# Nanobody replacements against the PilZ domain of YcgR

The target is the PilZ domain of YcgR, an Escherichia coli flagellar brake protein that slows swimming in response to cyclic di-GMP.

Target sequence: QRRRYFRISAPLHPPYFCQTKLADNSTLRFRLYDLSLGGMGALLETAKPAELQEGMRFAQIEVNMGQWGVFHFDAQLISISERKVIDGKNETITTPRLSFRFLNVSPTVERQLQRIIFS

The site is mostly a surface of strands, including target residues Gln19 to Lys21, Glu62, Asn64 and Gly69 to His72. Beside them lie a loop carrying Ala59 and Gln60 and a helix carrying Thr108, Val109 and Gln112.

Starting nanobody: QLQLVESGGGLVQAGGSLRLSCTASGFGYAMGWFRQGPGKEREFVASIRVGFGTTYYADSVKGRFTISRDNAKNTLYLQMNSLKSEDTAVYYCAAIREGSYYKPNDPDSYDYWGKGTRVTVSS

Here is the predicted structure of the unmutated complex.
Amino acid sequence: QRRRYFRISAPLHPPYFCQTKLADNSTLRFRLYDLSLGGMGALLETAKPAELQEGMRFAQIEVNMGQWGVFHFDAQLISISERKVIDGKNETITTPRLSFRFLNVSPTVERQLQRIIFS
Amino acid sequence: QLQLVESGGGLVQAGGSLRLSCTASGFGYAMGWFRQGPGKEREFVASIRVGFGTTYYADSVKGRFTISRDNAKNTLYLQMNSLKSEDTAVYYCAAIREGSYYKPNDPDSYDYWGKGTRVTVSS
């Protein structure tokens, strides 16, 4: 069951970075791509780790949104897709795109997300 | 309750160095240092996210101060180098024990505060 939410694009400069722990306790870092009340899209700037699979749940993904503050979300990875981008050499490259659904968002976090999304 | 006890303050000449310590009675979600100079409002100095270790600094201290944490000793440090008279202040340790949202540089985000340790930088 999916709810449709209004989404906004994350800023490009400076980017908002996200991080979380994988099962082996290593840190996975990714860049925020877009944001809604119900979830976020993110881009990996490295190769996808083999253990990263759709359906996985993550506790307390850290999302640094600059002057808006630092958020921690429990979230489920809904999909992993490919995004084609043009690099600095004018060549098309493919980066992994992650789509997350937020779980159990507190009223405090929801209010701050509303401020960011709807100004 | 989380208790925070600062130490390491003192009198130091400009250009010198000093290390502040803050011993916590438990771990926090994030910890930081704030300071209040004579006749001034309390201002942000530095913070660190427990776990990931992400650090934030006020522009006025970047390159001179380093925040760090020893998880085994439950102790927060502030290494202060190249001290200036403008750094004279009471330095407060602050912490957030739990949460899913905070602004690192906003004192209203922090739930627990130490009593402070005094740093005086002489010319």

Numbering runs sequentially along each chain and follows no antibody scheme. All structures and outcomes here are computed predictions, not laboratory measurements. Each round modifies the incumbent, the best design so far.

## Round 1: Tyr56Asn

Binder Tyr56 sits at the end of CDR2. The starting design cannot be placed reliably on the target, so its contacts are unknown. The asparagine variant scores just as poorly, and the start remains the incumbent. With neither design settling into place, the comparison says little about this position.

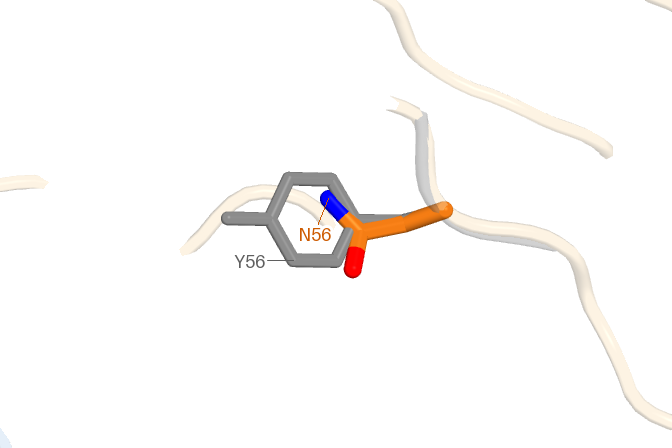
Tyr56Asn, with the old binder laid onto the new pose, the old side chain gray and the new one orange; target residues, blue in these close-ups, are too distant to appear. In every panel, a dashed line is a polar contact in that particular model; the description keeps to bonds found in a majority of the models.

## Round 2: Tyr29Ser

Binder Tyr29, in CDR1, likewise has no assignable contacts. Serine is favored by the calculation and enters the incumbent. The nanobody now takes a defined position, although Ser29 makes no consistent target contact. Removing the bulky ring may relieve an obstruction or reshape the loop.

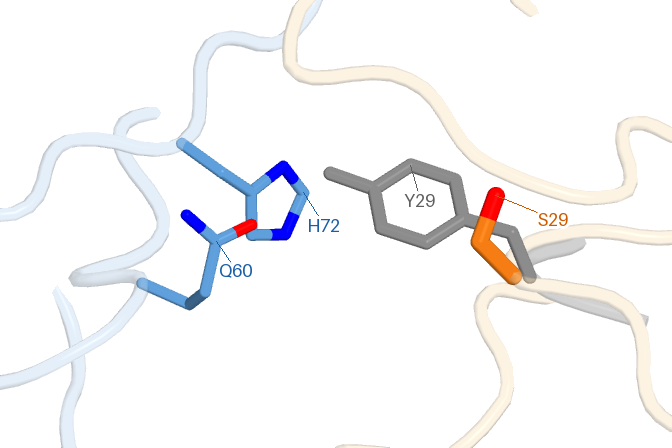
Tyr29Ser, shown with target Gln60 and His72.

## Round 3: Tyr101Phe

In CDR3, binder Tyr101 hydrogen-bonds to the backbone of target Trp68 and rests against Gly69, Phe71 and Gln112. Phenylalanine, which lacks only the hydroxyl, scores about level with the incumbent and is not kept. Its placement is uncertain, so it is unclear whether the ring holds the same contacts.

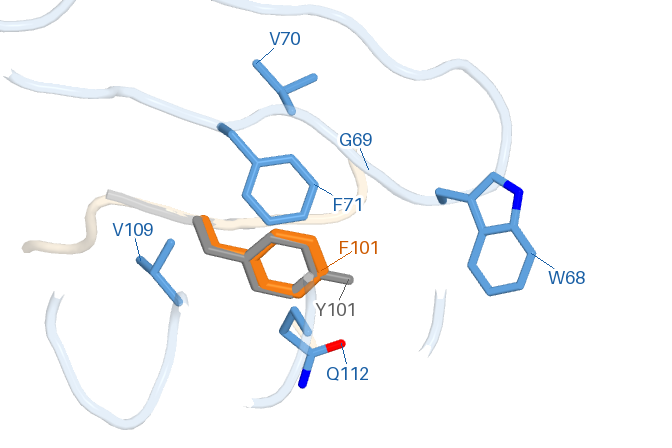
Tyr101Phe, with target Trp68 to Phe71, Val109 and Gln112.

## Round 4: Ser100Thr

Binder Ser100, also in CDR3, shares a backbone-to-backbone hydrogen bond with target His72. Threonine is predicted to be harmless but no help, and serine stays. The variant has no dependable pose, though a tie is plausible for a contact that does not use the side chain.

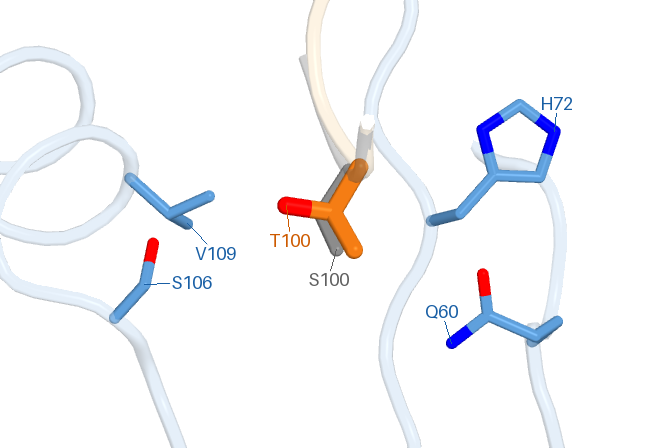
Ser100Thr, with target Gln60, His72, Ser106 and Val109.

## Round 5: Phe52His

Binder Phe52, in CDR2, lies across target Gln19, Thr20, Lys21, Thr27 and Glu62. Histidine scores below the incumbent and is dropped. The nanobody loses its defined placement. These polar target residues also expose carbon atoms, which may suit a nonpolar partner better than an imidazole.

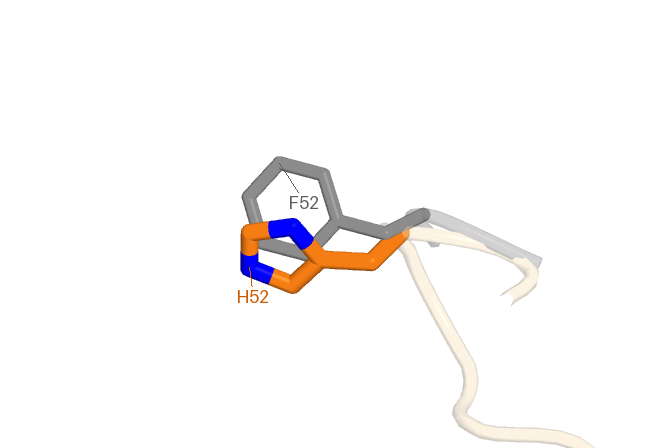
Phe52His, with the old binder laid onto the new pose and no target residue near enough to draw.

## Round 6: Phe52Val and Tyr101Gly

Both replacements remove binder rings: Phe52 covers the strands around target Gln19, and Tyr101 reaches target Trp68, Gly69, Phe71 and Gln112. The calculation disfavors the pair, and the incumbent stands. No reliable pose emerges. Losing both rings may leave this design too little anchoring, but neither replacement can be blamed individually.

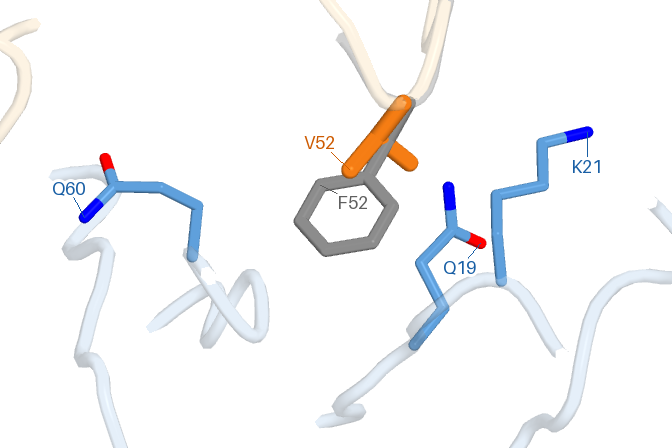
Phe52Val, with the old binder laid onto the new pose, beside target Gln19, Lys21 and Gln60.

## Round 7: Ser100Glu

Binder Ser100, paired through its backbone with target His72, gives way to a longer, acidic residue. The result is roughly a tie, so serine remains. Glu100 keeps the backbone bond, hydrogen-bonds to target Ser106 and leans on Val109. Meanwhile binder Arg49 loses its salt bridge to target Glu62, which may cancel those gains.

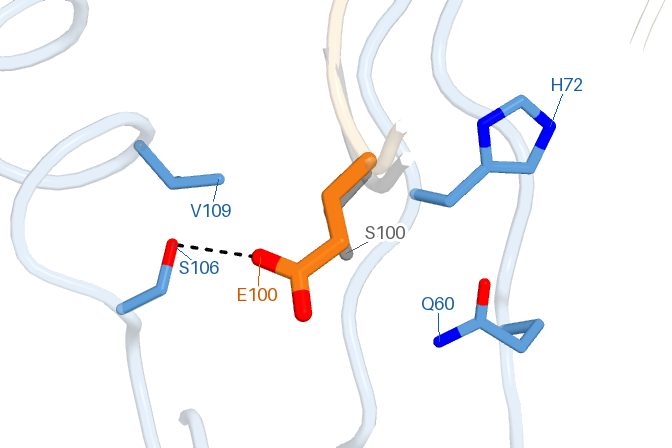
Ser100Glu, with target Gln60, His72, Ser106 and Val109.

## Round 8: Gly51Arg and Tyr101Gly

Binder Gly51, in CDR2, has no regular partner, while Tyr101 still meets target Trp68, Gly69, Phe71 and Gln112. Together the replacements score above the incumbent, and both are carried forward.

Arg51 lies against target Lys21 and hydrogen-bonds to the backbones of Ala59 and Gln60. Gly101 pairs backbone to backbone with target Val70. Binder Arg49 shifts from target His72 toward Glu62 and Val70, and binder Thr54 loses its bond to Glu62. Arginine plausibly supplies a new anchor while glycine lets CDR3 approach the strand, though their contributions cannot be separated.

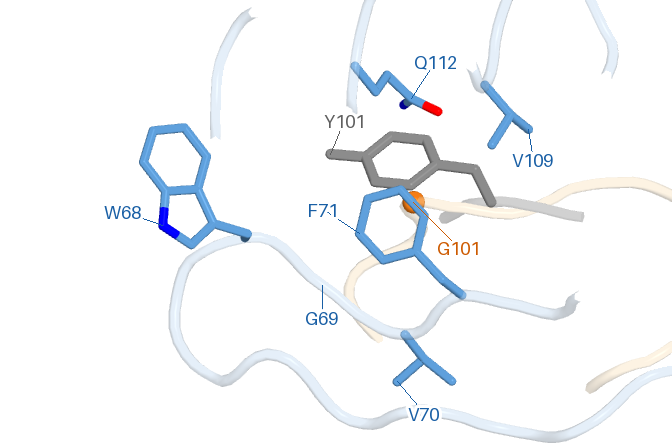
Tyr101Gly, with target Trp68 to Phe71, Val109 and Gln112.

## Round 9: Arg49Thr and Lys103Leu

Binder Arg49, in CDR2, forms a salt bridge with target Glu62 and presses against it and Val70. Binder Lys103, in CDR3, hydrogen-bonds to the backbone of target Gln67. The pair is predicted to be slightly helpful and joins the incumbent.

Thr49 touches and hydrogen-bonds to target Glu62, and binder Thr54 regains its bond there. Leu103 only grazes target Gln67, Trp68 and Gly69. Short hydroxyl side chains may serve this carboxylate as well as arginine does, but the gain belongs to the pair.

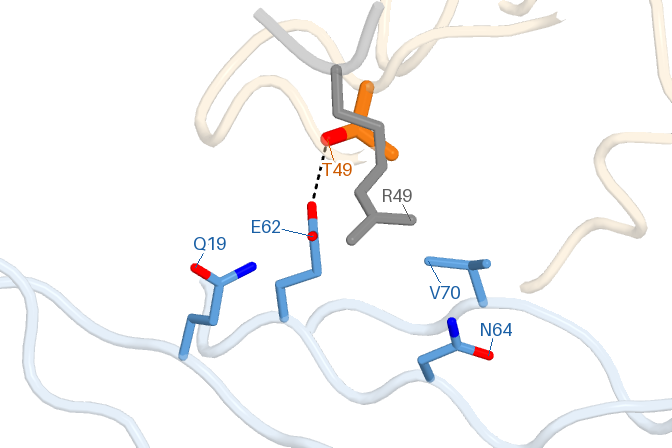
Arg49Thr, with target Gln19, Glu62, Asn64 and Val70.

## Round 10: Arg51Tyr and Gly101Leu

Binder Arg51 contacts target Lys21 and the backbones of Ala59 and Gln60, while the backbone of binder Gly101 now bonds to target Gln112. The variant scores far below the incumbent and is discarded. Its position on the target is unresolved. Tyrosine may fail to reproduce arginine's hydrogen bonds, leucine may crowd the close backbone approach, or both.

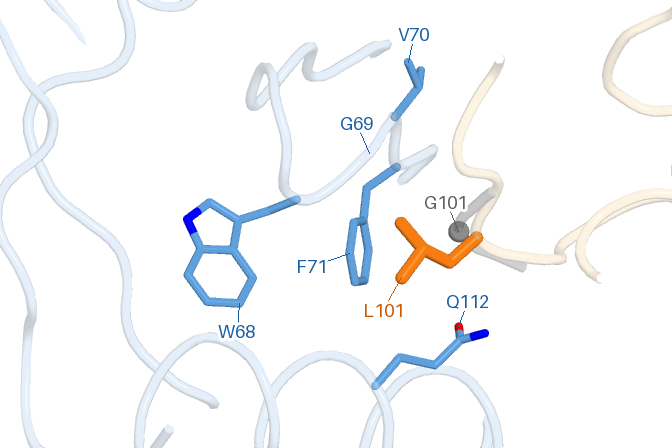
Gly101Leu, with target Trp68 to Phe71 and Gln112.

## Round 11: Glu98Pro and Ser100Ile

In CDR3, binder Glu98 has no lasting target contact, and Ser100 now only brushes target Val70, Thr108, Val109 and Gln112. The calculation favors this pair, making it the incumbent.

Ile100 settles against Thr108 on the target helix, Pro98 finds no partner, and binder Arg51 loses its bond to the target Gln60 backbone. Added nonpolar contact, a stiffer loop or the removal of a charge could each contribute.

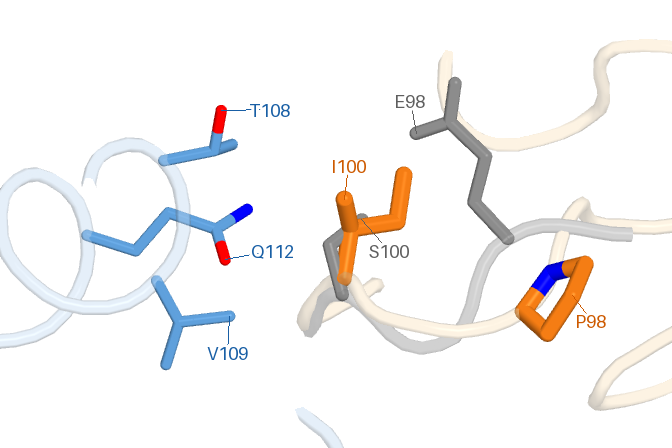
Ser100Ile and Glu98Pro, with target Thr108, Val109 and Gln112.

## Round 12: Arg51Gln and Gly101Val

Binder Arg51 rests on target Gln60, and Gly101 keeps its backbone bond to target Gln112. These replacements are predicted to be very harmful, and neither is kept. Again the nanobody cannot be placed with confidence. As in round 10, the result suggests a need for arginine's reach, glycine's compactness or both.

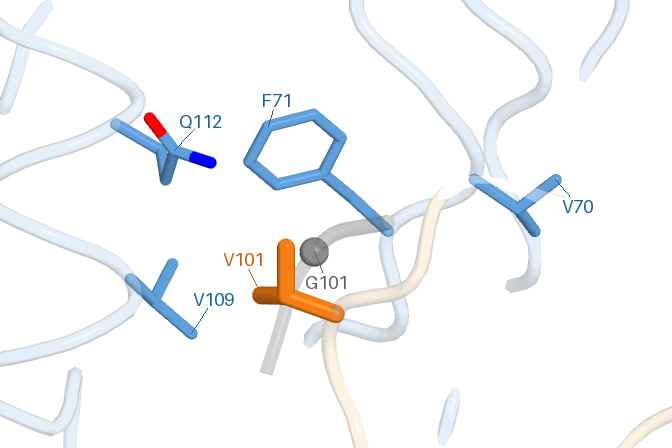
Gly101Val, with target Val70, Phe71, Val109 and Gln112.

## Round 13: Tyr102Ala

Binder Tyr102, in CDR3, pairs its backbone with target Val70 and lies against Val70 and His72. Alanine is disfavored, so tyrosine stays. The backbone bond survives, and binder Arg51 even recovers its bond to the target Gln60 backbone. The penalty therefore probably reflects the lost packing of the ring over the strand.

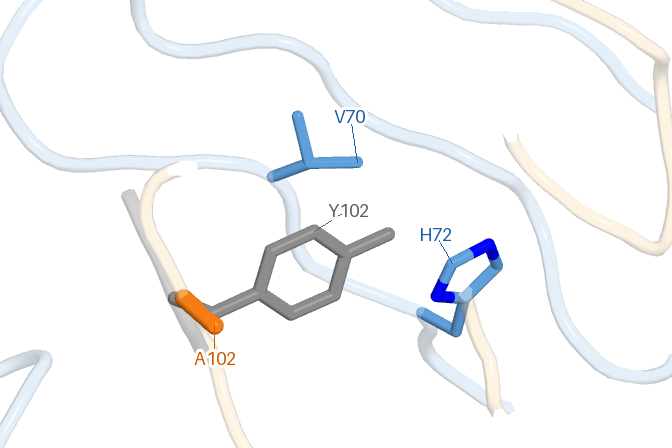
Tyr102Ala, with target Val70 and His72.

## Round 14: Tyr56Leu

Binder Tyr56 now hydrogen-bonds to target Asn64. Leucine scores far below the incumbent and is set aside. Leu56 makes no stable contact, binder Gly101 loses its bond to target Gln112, and binder Leu103 slides from target Gln67 to Trp68. Leucine lacks tyrosine's reach and hydroxyl, but these wider shifts suggest that the cost goes beyond the Asn64 bond.

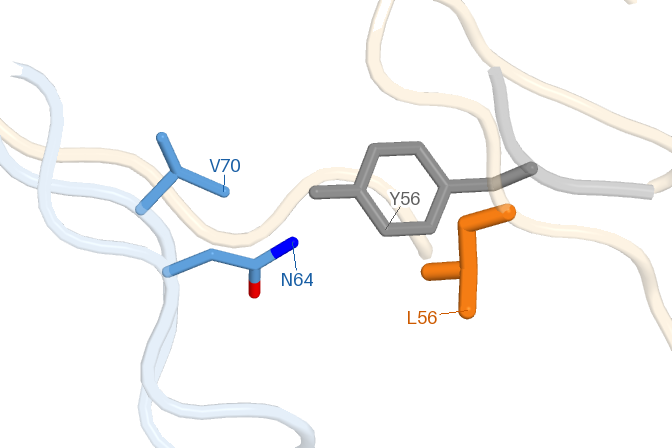
Tyr56Leu, with target Asn64 and Val70.

## Round 15: Phe52Val and Arg97Pro

Binder Phe52 still covers target Gln19, Thr20, Lys21, Thr27 and Glu62, whereas Arg97, in CDR3, has no persistent partner. The combination is predicted to be helpful and becomes the incumbent.

Val52 touches only target Gln19 and Glu62, and Pro97 adds no contact, so contacts do not explain the gain. Adjacent prolines may preorganize CDR3. Phe52Val was part of a disfavored pair in round 6, so a replacement that loses in one combination can still belong in another.

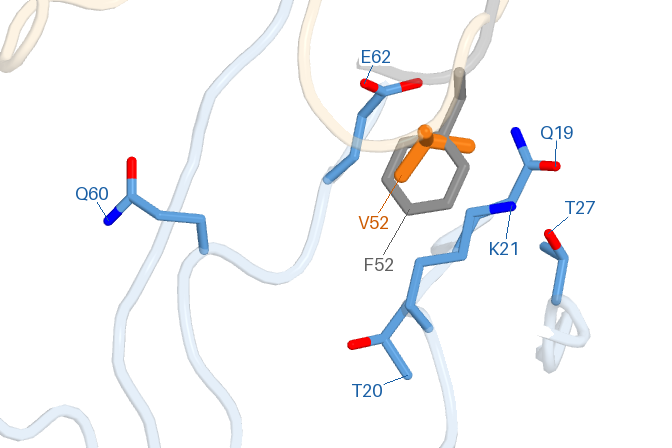
Phe52Val, with target Gln19 to Lys21, Thr27, Gln60 and Glu62.

## Round 16: Gly28Thr

Binder Gly28, in CDR1, does not consistently engage the target. Threonine scores slightly above the incumbent and is kept.

Thr28 has no regular partner either, but its neighbors gain some: Phe27 meets target Gln60, and Ser29 hydrogen-bonds to Gln60 and touches target His72. Binder Arg51, Thr54 and Tyr56 lose hydrogen bonds to the target's Ala59 backbone, Gln19 and Asn64, respectively. Replacing a flexible glycine may steer CDR1 toward the target, with those losses limiting the benefit.

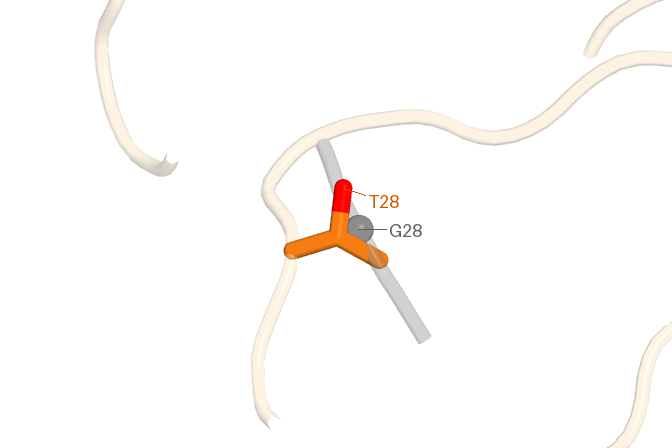
Gly28Thr, with no target residue near enough to draw.

## The resulting design

The round 16 design is the overall best, scoring far above the start with a confidently predicted interface. It carries Gly28Thr, Tyr29Ser, Arg49Thr, Gly51Arg, Phe52Val, Arg97Pro, Glu98Pro, Ser100Ile, Tyr101Gly and Lys103Leu.

Final sequence: QLQLVESGGGLVQAGGSLRLSCTASGFTSAMGWFRQGPGKEREFVASITVRVGTTYYADSVKGRFTISRDNAKNTLYLQMNSLKSEDTAVYYCAAIPPGIGYLPNDPDSYDYWGKGTRVTVSS

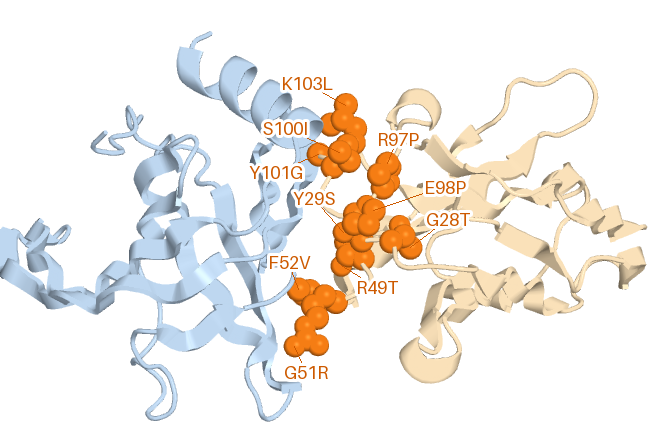
The whole final complex, with the target pale blue, the binder pale orange and side chains that differ from the start as orange spheres.

## What this target wants from a binder

The predictions favor a CDR3 that lies close along the target strand at Val70. Binder Tyr102 supplies backbone pairing and an aromatic ring there, supported by Pro104. Nonpolar Ile100 and the backbone of Gly101 meet the target helix at Thr108 and Gln112. Prolines at binder positions 97 and 98 may steady the loop, although neither is tested alone.

Around CDR2, the favored design offers target Glu62 hydrogen bonds from threonines at 49 and 54. It sets a long arginine at 51 against target Lys21 and Gln60, keeps a nonpolar residue at 52, and retains tyrosine at 56. In CDR1, the calculation prefers a small serine at 29 and, slightly, threonine at 28, with the loop resting on target Gln60.

The predictions argue most strongly against exchanging binder Arg51 and Gly101 together or putting leucine at 56. They also disfavor alanine at 102 and histidine at 52.